# Substitutions in a minibinder against a putative PemK

The target is a putative PemK from Actinomycetes, possibly a single domain of the protein.

Target sequence: MIRGAVYRVDLGEARRGHEQRSRRYGLVLSPTDMAWSVATIVPTSTRAQPAVFRPEIELGGVPTRFLVDQLRSIDVRFLHGEPAYFLHREEFEEVEVAVSRYLGL

Starting binder: SEPERLSEELRSIMEQMEEEVKDDRVKGKEISGALEAAEDASPKIVIEIVRFIISKFGKNIESFSPRFQELYEELIRVEERLEAALAQ

Backbone model:
């Protein structure tokens, strides 16, 4: 897993019923090349409600919200395939700031 | 070392690919993001980044310039050599 890369995520919000119709991706915040069974991610959505803690960044030309309020750790087996996108440093820093503010760090 | 030399070669190929699509804002951004991730990356991480490029552009590679297509094929060949070097 690469910190700052966005991966396809198999785990969704299936229990909430309609999240499974959105394309689900997760930005990896956990360390690069760590031999570990768990990754920490920020889920994304093109349909989620806007909020100050949900930075909006283009992925493949599509405005996408990074759902800092849904930060979670998942089994790496639910991150599928090669990276789908890479954030630029400035974009990744925007998410990092949002995470820090949300968590009170 | 051979893996690090091949990694530098891969980064150089990706830089040339970026130049070939600099006028396509969406595709240019995708390559430049990958190049930022590849800066100082280990050979194993460079392989993952190159696989992203192969997957992202392979589906419609024939829609790109002949020069971009040549760079794409070269990227695949050098990536295969890097995998072989790491498997020794």
């Amino acid at each position: 897993m690469i910190r700052g890369a966005v991966y396809r995520v198999d785990l969704g919000e299936a229990r909430r019923g309609h999240e499974q119709r959105s394309r689900r991706y997760g930005l990896v915040l956990s360390p690069t090349d760590m031999a570990w069974s768990v990754a920490t991610i920020v889920p994304t959505s093109t349909r989620a409600q806007p909020a100050v803690f949900r930075p909006e960044i283009e992925l493949g030309g599509v405005p996408t919200r990074f759902l800092v309020d849904q930060l979670r750790s998942i089994d790496v087996r639910f991150l599928h395939g090669e990276p789908a996108y890479f954030l630029h440093r400035e974009e990744f820093e925007e998410v990092e700031v949002a995470v820090s503010r949300y968590l009170g760090l | 070392s051979e893996p690090e030399r091949l990694s530098e070669e891969l980064r150089s190929i990706m830089e040339q690919m970026e130049e070939e699509v600099k006028d396509d804002r969406v595709k240019g951004k995708e390559i430049s993001g990958a190049l930022e991730a590849a800066e100082d990356a280990s050979p194993k991480i460079v392989i993952e980044i190159v696989r992203f490029i192969i997957s992202k552009f392979g589906k419609n590679i024939e829609s790109f310039s002949p020069r971009f297509q040549e760079l794409y094929e070269e990227l695949i060949r050098v990536e295969e050599r890097l995998e072989a070097a790491l498997a020794q």

Nothing here has been measured: all structures and effects on binding are computed predictions.

## Design 1

The binder's Ala34 grazes the target's Phe86, and its Ser55 hydrogen-bonds to the target's Glu82. How would binding shift with Ala34 to Phe and Ser55 to Thr?

Prediction: It would likely weaken greatly. Phe34 packs against Phe86, but Thr55 hardly reaches Glu82, and hydrogen bonds to the target's His88 disappear. The large ring may displace helix 2, though either substitution could be responsible.

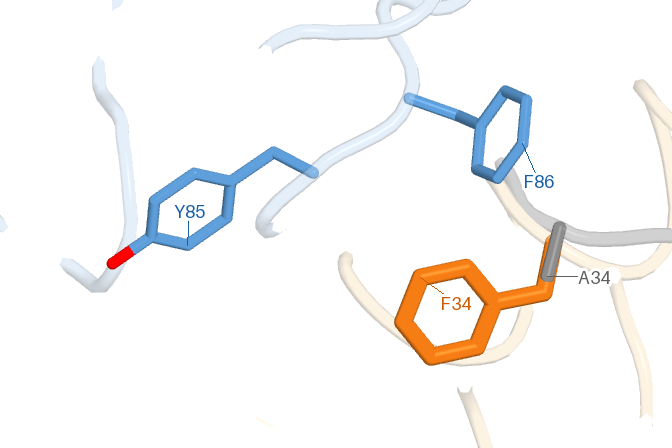
Ala34 to Phe near the target's Tyr85 and Phe86, with the old side chain gray, the new one orange and target residues blue. Here and below, any dashes link polar atoms that lie close in one sampled model; the text goes by what most predictions agree on, which may be fewer bonds.

## Design 2

In helix 2, the binder's Gly33 makes a backbone hydrogen bond to the target's His88. Does Gly33 to Ala make a better or a worse binder?

Prediction: A better binder, and it becomes the current lead. Ala33 rests against the target's Phe86 and His88, and the binder's Glu36 gains a hydrogen bond to His88. The methyl group probably fills a small gap, and alanine also favors a helix more than glycine does.

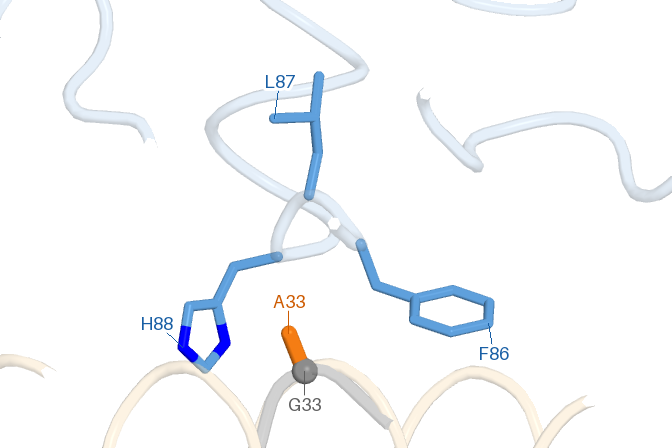
Gly33 to Ala beside the target's Phe86, Leu87 and His88.

## Design 3

The binder's Ala33 sits against the target's Phe86 and His88, while Lys56 hydrogen-bonds to the backbone of the target's Ala84. Would Ala33 to Asn with Lys56 to Thr improve on the current lead?

Prediction: No, a large setback, with no reliable placement on the target. Asparagine may crowd position 33 and threonine may be too short to reach Ala84, but their effects cannot be separated.

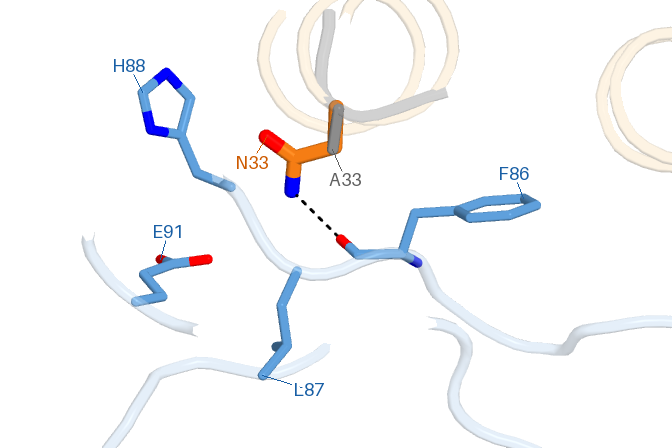
Ala33 to Asn with the target's Phe86, Leu87, His88 and Glu91.

## Design 4

The binder's Arg25, in helix 2, forms a salt bridge with the target's Glu58. Does Arg25 to Gln strengthen, weaken or preserve binding?

Prediction: It weakens binding sharply, by this estimate. Gln25 finds no lasting partner, and the binder's Ser32 loses its hydrogen bond to the target's His88. Shorter and uncharged, glutamine apparently cannot replace arginine opposite the carboxylate.

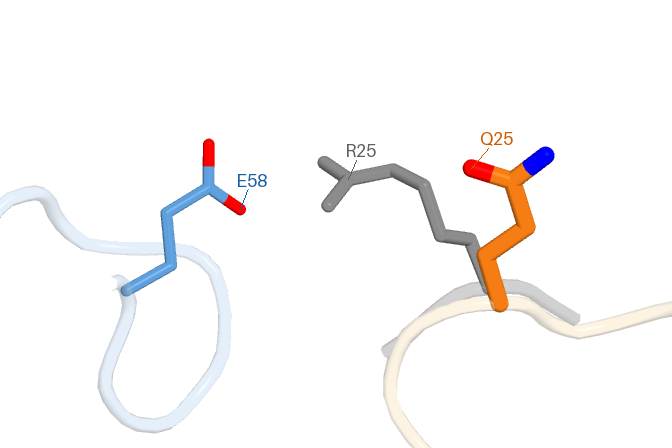
Arg25 to Gln and the target's Glu58.

## Design 5

Alongside the Arg25 salt bridge, the binder's Lys29 contacts the target's Glu58 backbone, His88 and Glu91. With Arg25 to Lys and Lys29 to Thr, is binding stronger or weaker?

Prediction: Much weaker. Lys25 makes no steady contact, and Thr29 engages only His88. Positive charge alone may be insufficient at position 25, where arginine offers more reach and a broader hydrogen-bonding group, though the second substitution clouds that inference.

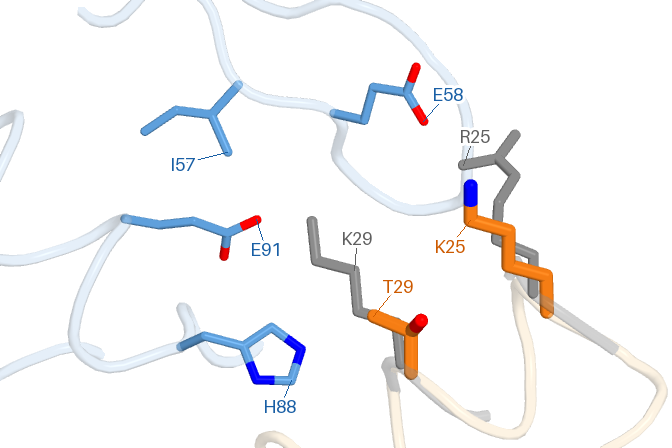
Lys29 to Thr and Arg25 to Lys with the target's Ile57, Glu58, His88 and Glu91.

## Design 6

The binder's Val26 lies against the target's Gly60, and its Ser32 hydrogen-bonds to the target's His88. How do Val26 to Ser and Ser32 to Leu change binding?

Prediction: They erode it severely. Neither new residue holds a contact, and the binder's Arg25 and Lys29 lose their salt bridges. Helix 3 gains contacts elsewhere, suggesting that the binder shifts as this end of helix 2 lets go.

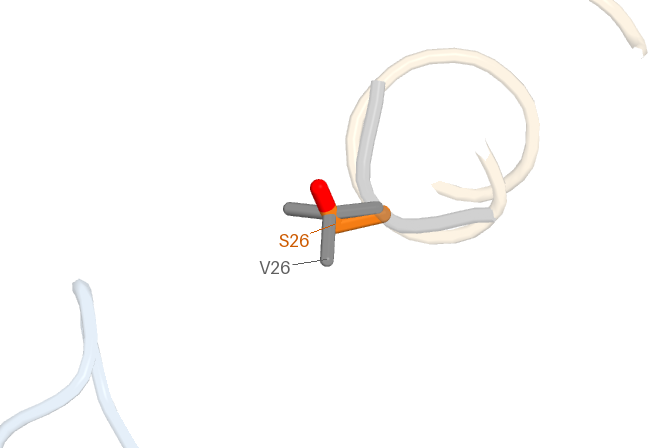
Val26 to Ser, with the old binder overlaid on the new pose and no target residue near enough to draw.

## Design 7

The binder's Val26 touches the target's Gly60, and Ile49, in helix 3, packs against the target's Phe86. How would binding shift with Val26 to Ile and Ile49 to Val?

Prediction: It would probably strengthen, and this design becomes the current lead. Ile26 covers both Gly60 and Gly61, while Val49 still meets Phe86. Glycines leave the loop's backbone exposed, which may suit a longer nonpolar side chain, but neither substitution is tested alone.

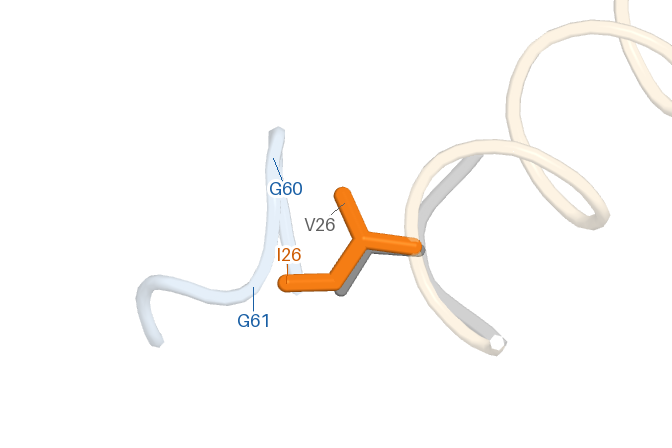
Val26 to Ile beside the target's Gly60 and Gly61.

## Design 8

The binder's Glu18, in helix 1, has no persistent contact with the target. Does Glu18 to Ala make a better or a worse binder?

Prediction: Neither; it stays comparable, and the substitution is not kept. Ala18 also makes no steady contact, so this position probably contributes little to the interface.

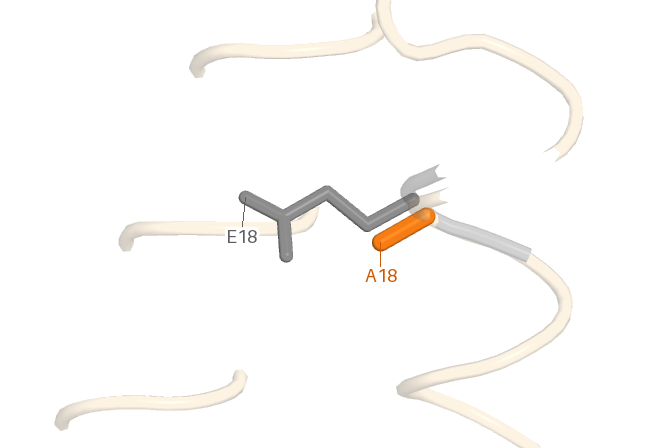
Glu18 to Ala, with no target residue near enough to draw.

## Design 9

The binder's Glu36 hydrogen-bonds to the target's His88 and Arg89 backbone, while Glu48 brushes the target's Ile2 and Pro83. Would Glu36 to Thr with Glu48 to Leu improve on the current lead?

Prediction: No, a major setback. Leu48 packs against the target's Ile2 and Met34, but Thr36 only skims Arg89, and the binder's Ala34 and Val49 come away from the target's Phe86. The new nonpolar contacts seem not to repay these losses.

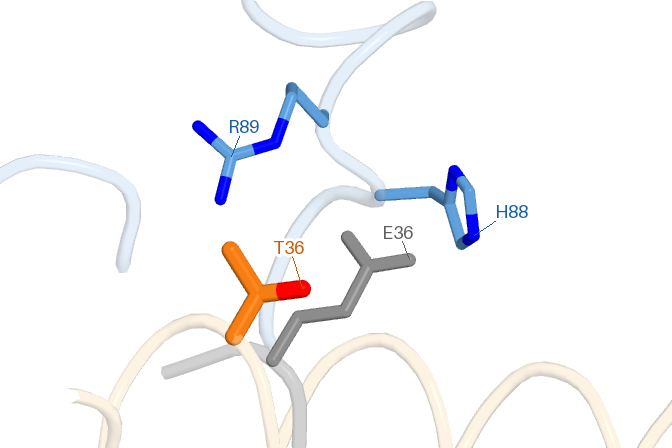
Glu36 to Thr near the target's His88 and Arg89.

## Design 10

In helix 3, the binder's Phe52 lies across the target's Pro83, Ala84, Tyr85 and Phe86. Does Phe52 to Tyr strengthen, weaken or preserve binding?

Prediction: It preserves binding, by this estimate, and the current lead keeps Phe52. Tyr52 covers the same stretch. The aromatic ring probably does the work, with no evident benefit from the hydroxyl.

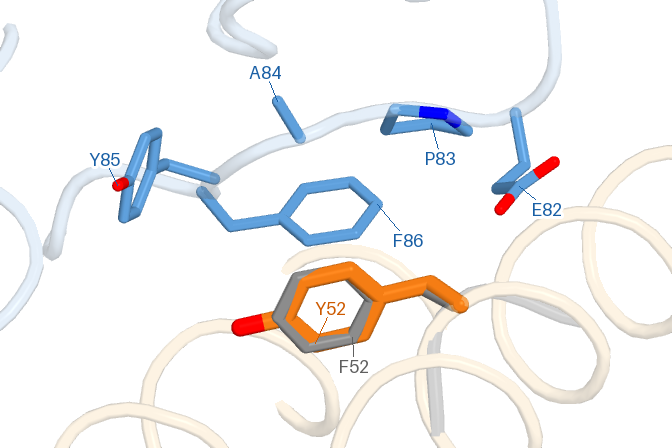
Phe52 to Tyr along the target's Glu82 through Phe86.

## Design 11

The binder's Ile45 packs against the target's Ile2 and Thr32, and Lys56 bonds to the backbone of the target's Ala84. With Ile45 to Phe and Lys56 to His, is binding stronger or weaker?

Prediction: Far weaker. Phe45 keeps the same partners, but His56 scarcely meets Ala84, and the binder's Phe52 leaves the target's Tyr85. Losing lysine's long reach is a plausible cause, although the bulk of Phe45 may contribute.

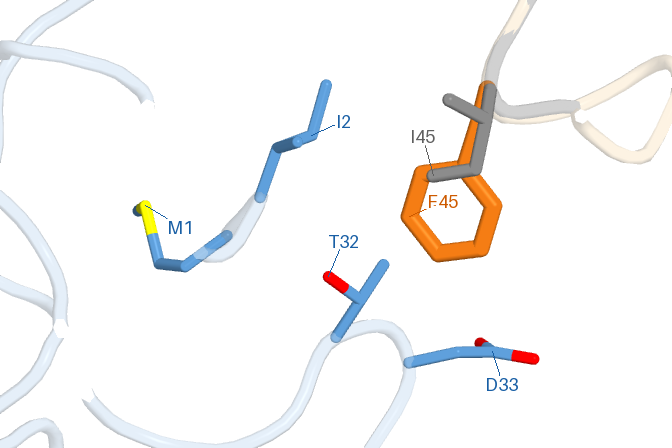
Ile45 to Phe with the target's Met1, Ile2, Thr32 and Asp33.

## Design 12

The binder's Arg25 pairs with the target's Glu58, and Ala33 nestles against the target's Phe86 and His88. How do Arg25 to Leu and Ala33 to Ser change binding?

Prediction: They erode it. Ser33 keeps the packing and adds a hydrogen bond to the Phe86 backbone, while Leu25 makes no stable contact. The missing salt bridge is the likelier cause, given Design 4, though these contacts leave unclear why the loss is milder here.

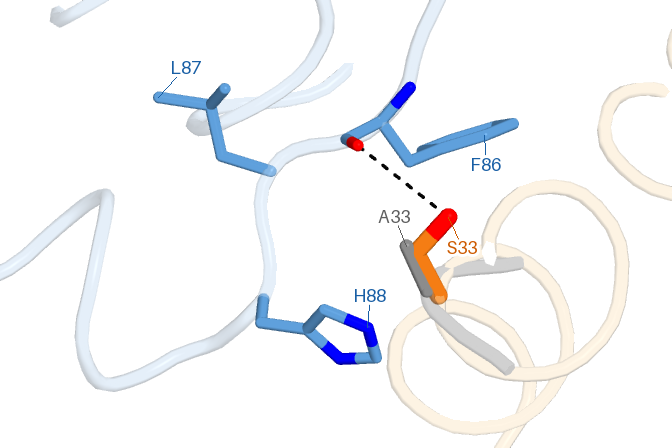
Ala33 to Ser beside the target's Phe86, Leu87 and His88.

## Design 13

The binder's Glu36 engages the target's His88 and Arg89, and Ser42, in a loop, lightly touches the target's Asp33. How would binding shift with Glu36 to Val and Ser42 to Tyr?

Prediction: It would likely weaken a great deal. Neither new residue settles against the target, and the binder's Arg25 and Lys29 lose hold of the target's Glu58. Valine's side chain cannot hydrogen-bond, which may loosen helix 2, but Tyr42 could share the blame.

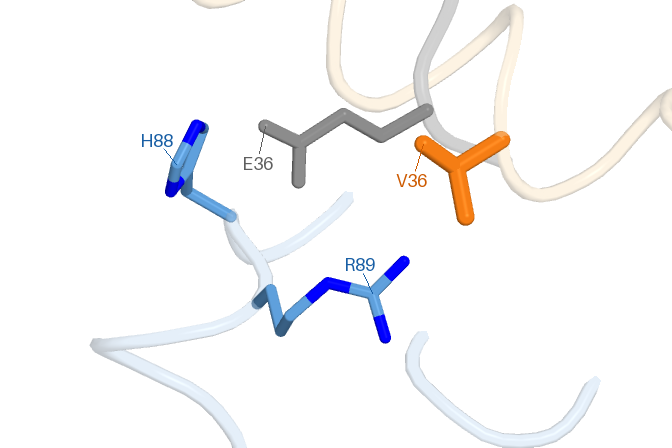
Glu36 to Val near the target's His88 and Arg89.

## Design 14

The binder's Ala33 faces the rings of the target's Phe86 and His88. Does Ala33 to Phe make a better or a worse binder?

Prediction: A much worse binder, with no dependable bound arrangement. A space that accommodates alanine or serine is probably too tight for a phenyl ring.

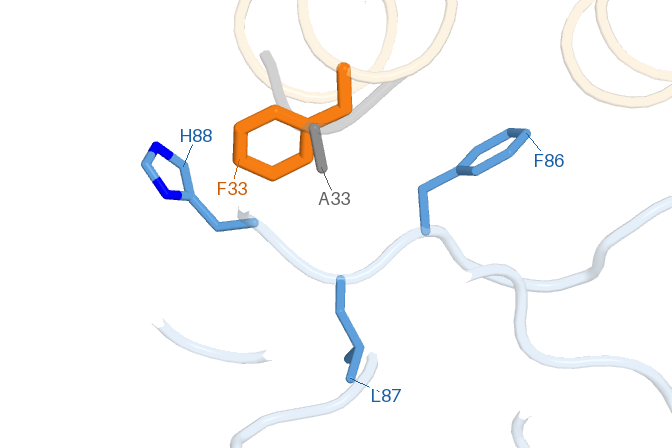
Ala33 to Phe with the target's Phe86, Leu87 and His88.

## Design 15

In the current lead, Ala34 packs against the target's Phe86. Would Ala34 to Ile be an improvement?

Prediction: No, a large setback, and the binder's position on the target becomes uncertain. Together with Design 1, this suggests that helix 2 approaches Phe86 too closely for a bulky side chain here.

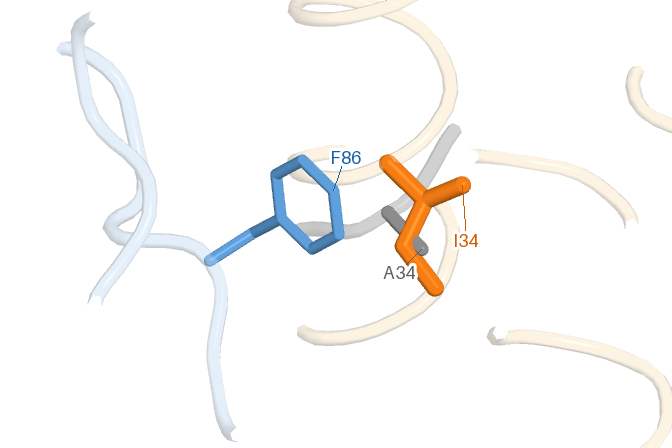
Ala34 to Ile and the target's Phe86.

## Design 16

The binder's Glu39, in helix 2, forms a salt bridge with the target's Arg89. Does Glu39 to Leu strengthen, weaken or preserve binding?

Prediction: It weakens binding, by this estimate. Leu39 has no lasting contact, and the binder's Glu36 now sits near the target's like-charged Glu90. Both the lost charge pair and this repulsion may contribute.

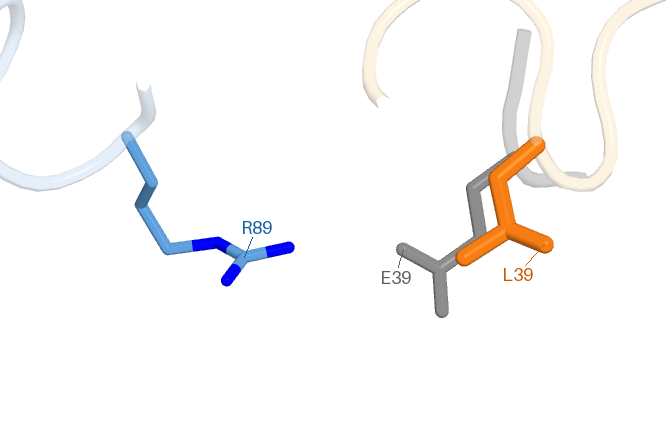
Glu39 to Leu and the target's Arg89.

## Design 17

The binder's Glu36 packs against the target's His88 and hydrogen-bonds to it and to the Arg89 backbone. With Glu36 to Ala alone, is binding stronger or weaker?

Prediction: Weaker. Ala36 keeps none of these contacts, which suggests that glutamate's length and polar tip matter. The steeper losses in Designs 9 and 13 may reflect their second substitutions, or the poorer fit of threonine and valine in a helix.

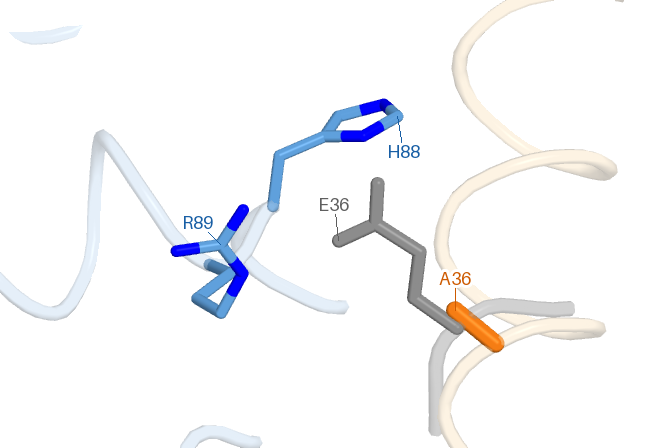
Glu36 to Ala near the target's His88 and Arg89.

## Design 18

The binder's Lys29 bonds to the target's Glu58 backbone, rests on His88 and pairs with Glu91, while Ile45 packs against the target's Ile2 and Thr32. How do Lys29 to Asp and Ile45 to Gln change binding?

Prediction: They boost it, and both are kept. Asp29 gives up Glu58 and Glu91 but hydrogen-bonds to His88. Gln45 still touches Ile2 and adds hydrogen bonds to the target's Thr32 and Met1 backbone, while the binder's Glu48 gains bonds to the target's Met1 backbone and Tyr7. This polar network may outweigh the lost salt bridge, though neither substitution can be credited alone.

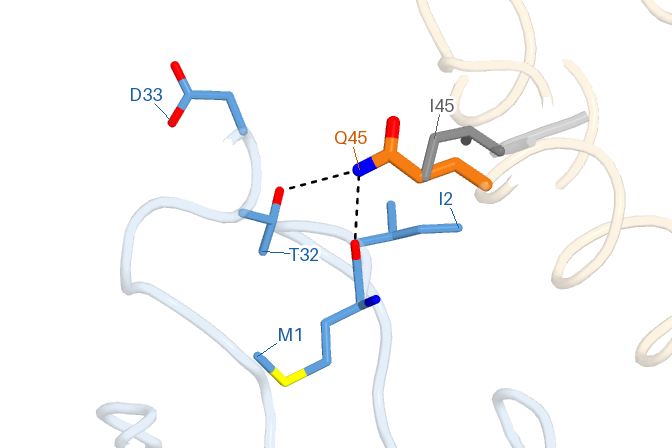
Ile45 to Gln with the target's Met1, Ile2, Thr32 and Asp33.

## The resulting binder

Design 18 is the best overall, predicted to bind far better than the starting binder and with a confidently modelled interface. It carries Val26 to Ile, Lys29 to Asp, Gly33 to Ala, Ile45 to Gln and Ile49 to Val.

Final sequence: SEPERLSEELRSIMEQMEEEVKDDRIKGDEISAALEAAEDASPKQVIEVVRFIISKFGKNIESFSPRFQELYEELIRVEERLEAALAQ

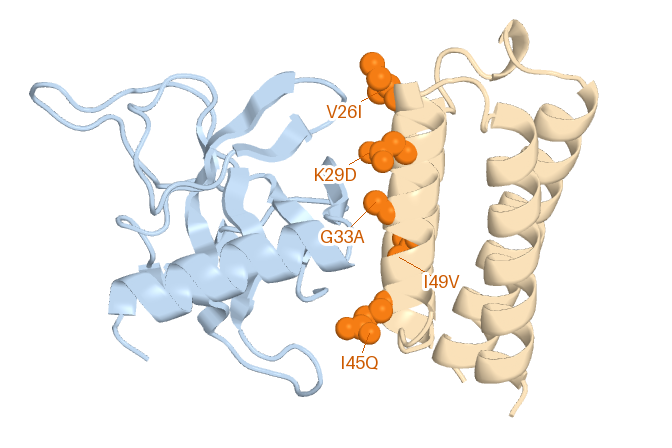
The final complex, with the target pale blue, the binder pale orange and side chains that differ from the start as orange spheres.

## What this target wants from a binder

Around the target's Phe86 and His88, the predictions favor a close fit: alanine at binder positions 33 and 34, a modest nonpolar residue at 49, and phenylalanine or tyrosine at 52.

Along helix 2, they favor Arg25 opposite the target's Glu58, Glu36 at His88 and Arg89, and Glu39 opposite Arg89. In helix 3, Lys56 appears worth keeping for its reach to the target's Ala84 backbone, although it is only ever replaced alongside another residue.

Also favored, on evidence from paired substitutions, are binder Ile26 over the target's Gly60 and Gly61, Asp29 at His88, and Gln45 at Met1 and Thr32, with Glu48 bonding nearby.

The predictions argue against bulk at binder positions 33 and 34, and against trading the long, charged side chains at 25, 36 and 39 for shorter or nonpolar ones.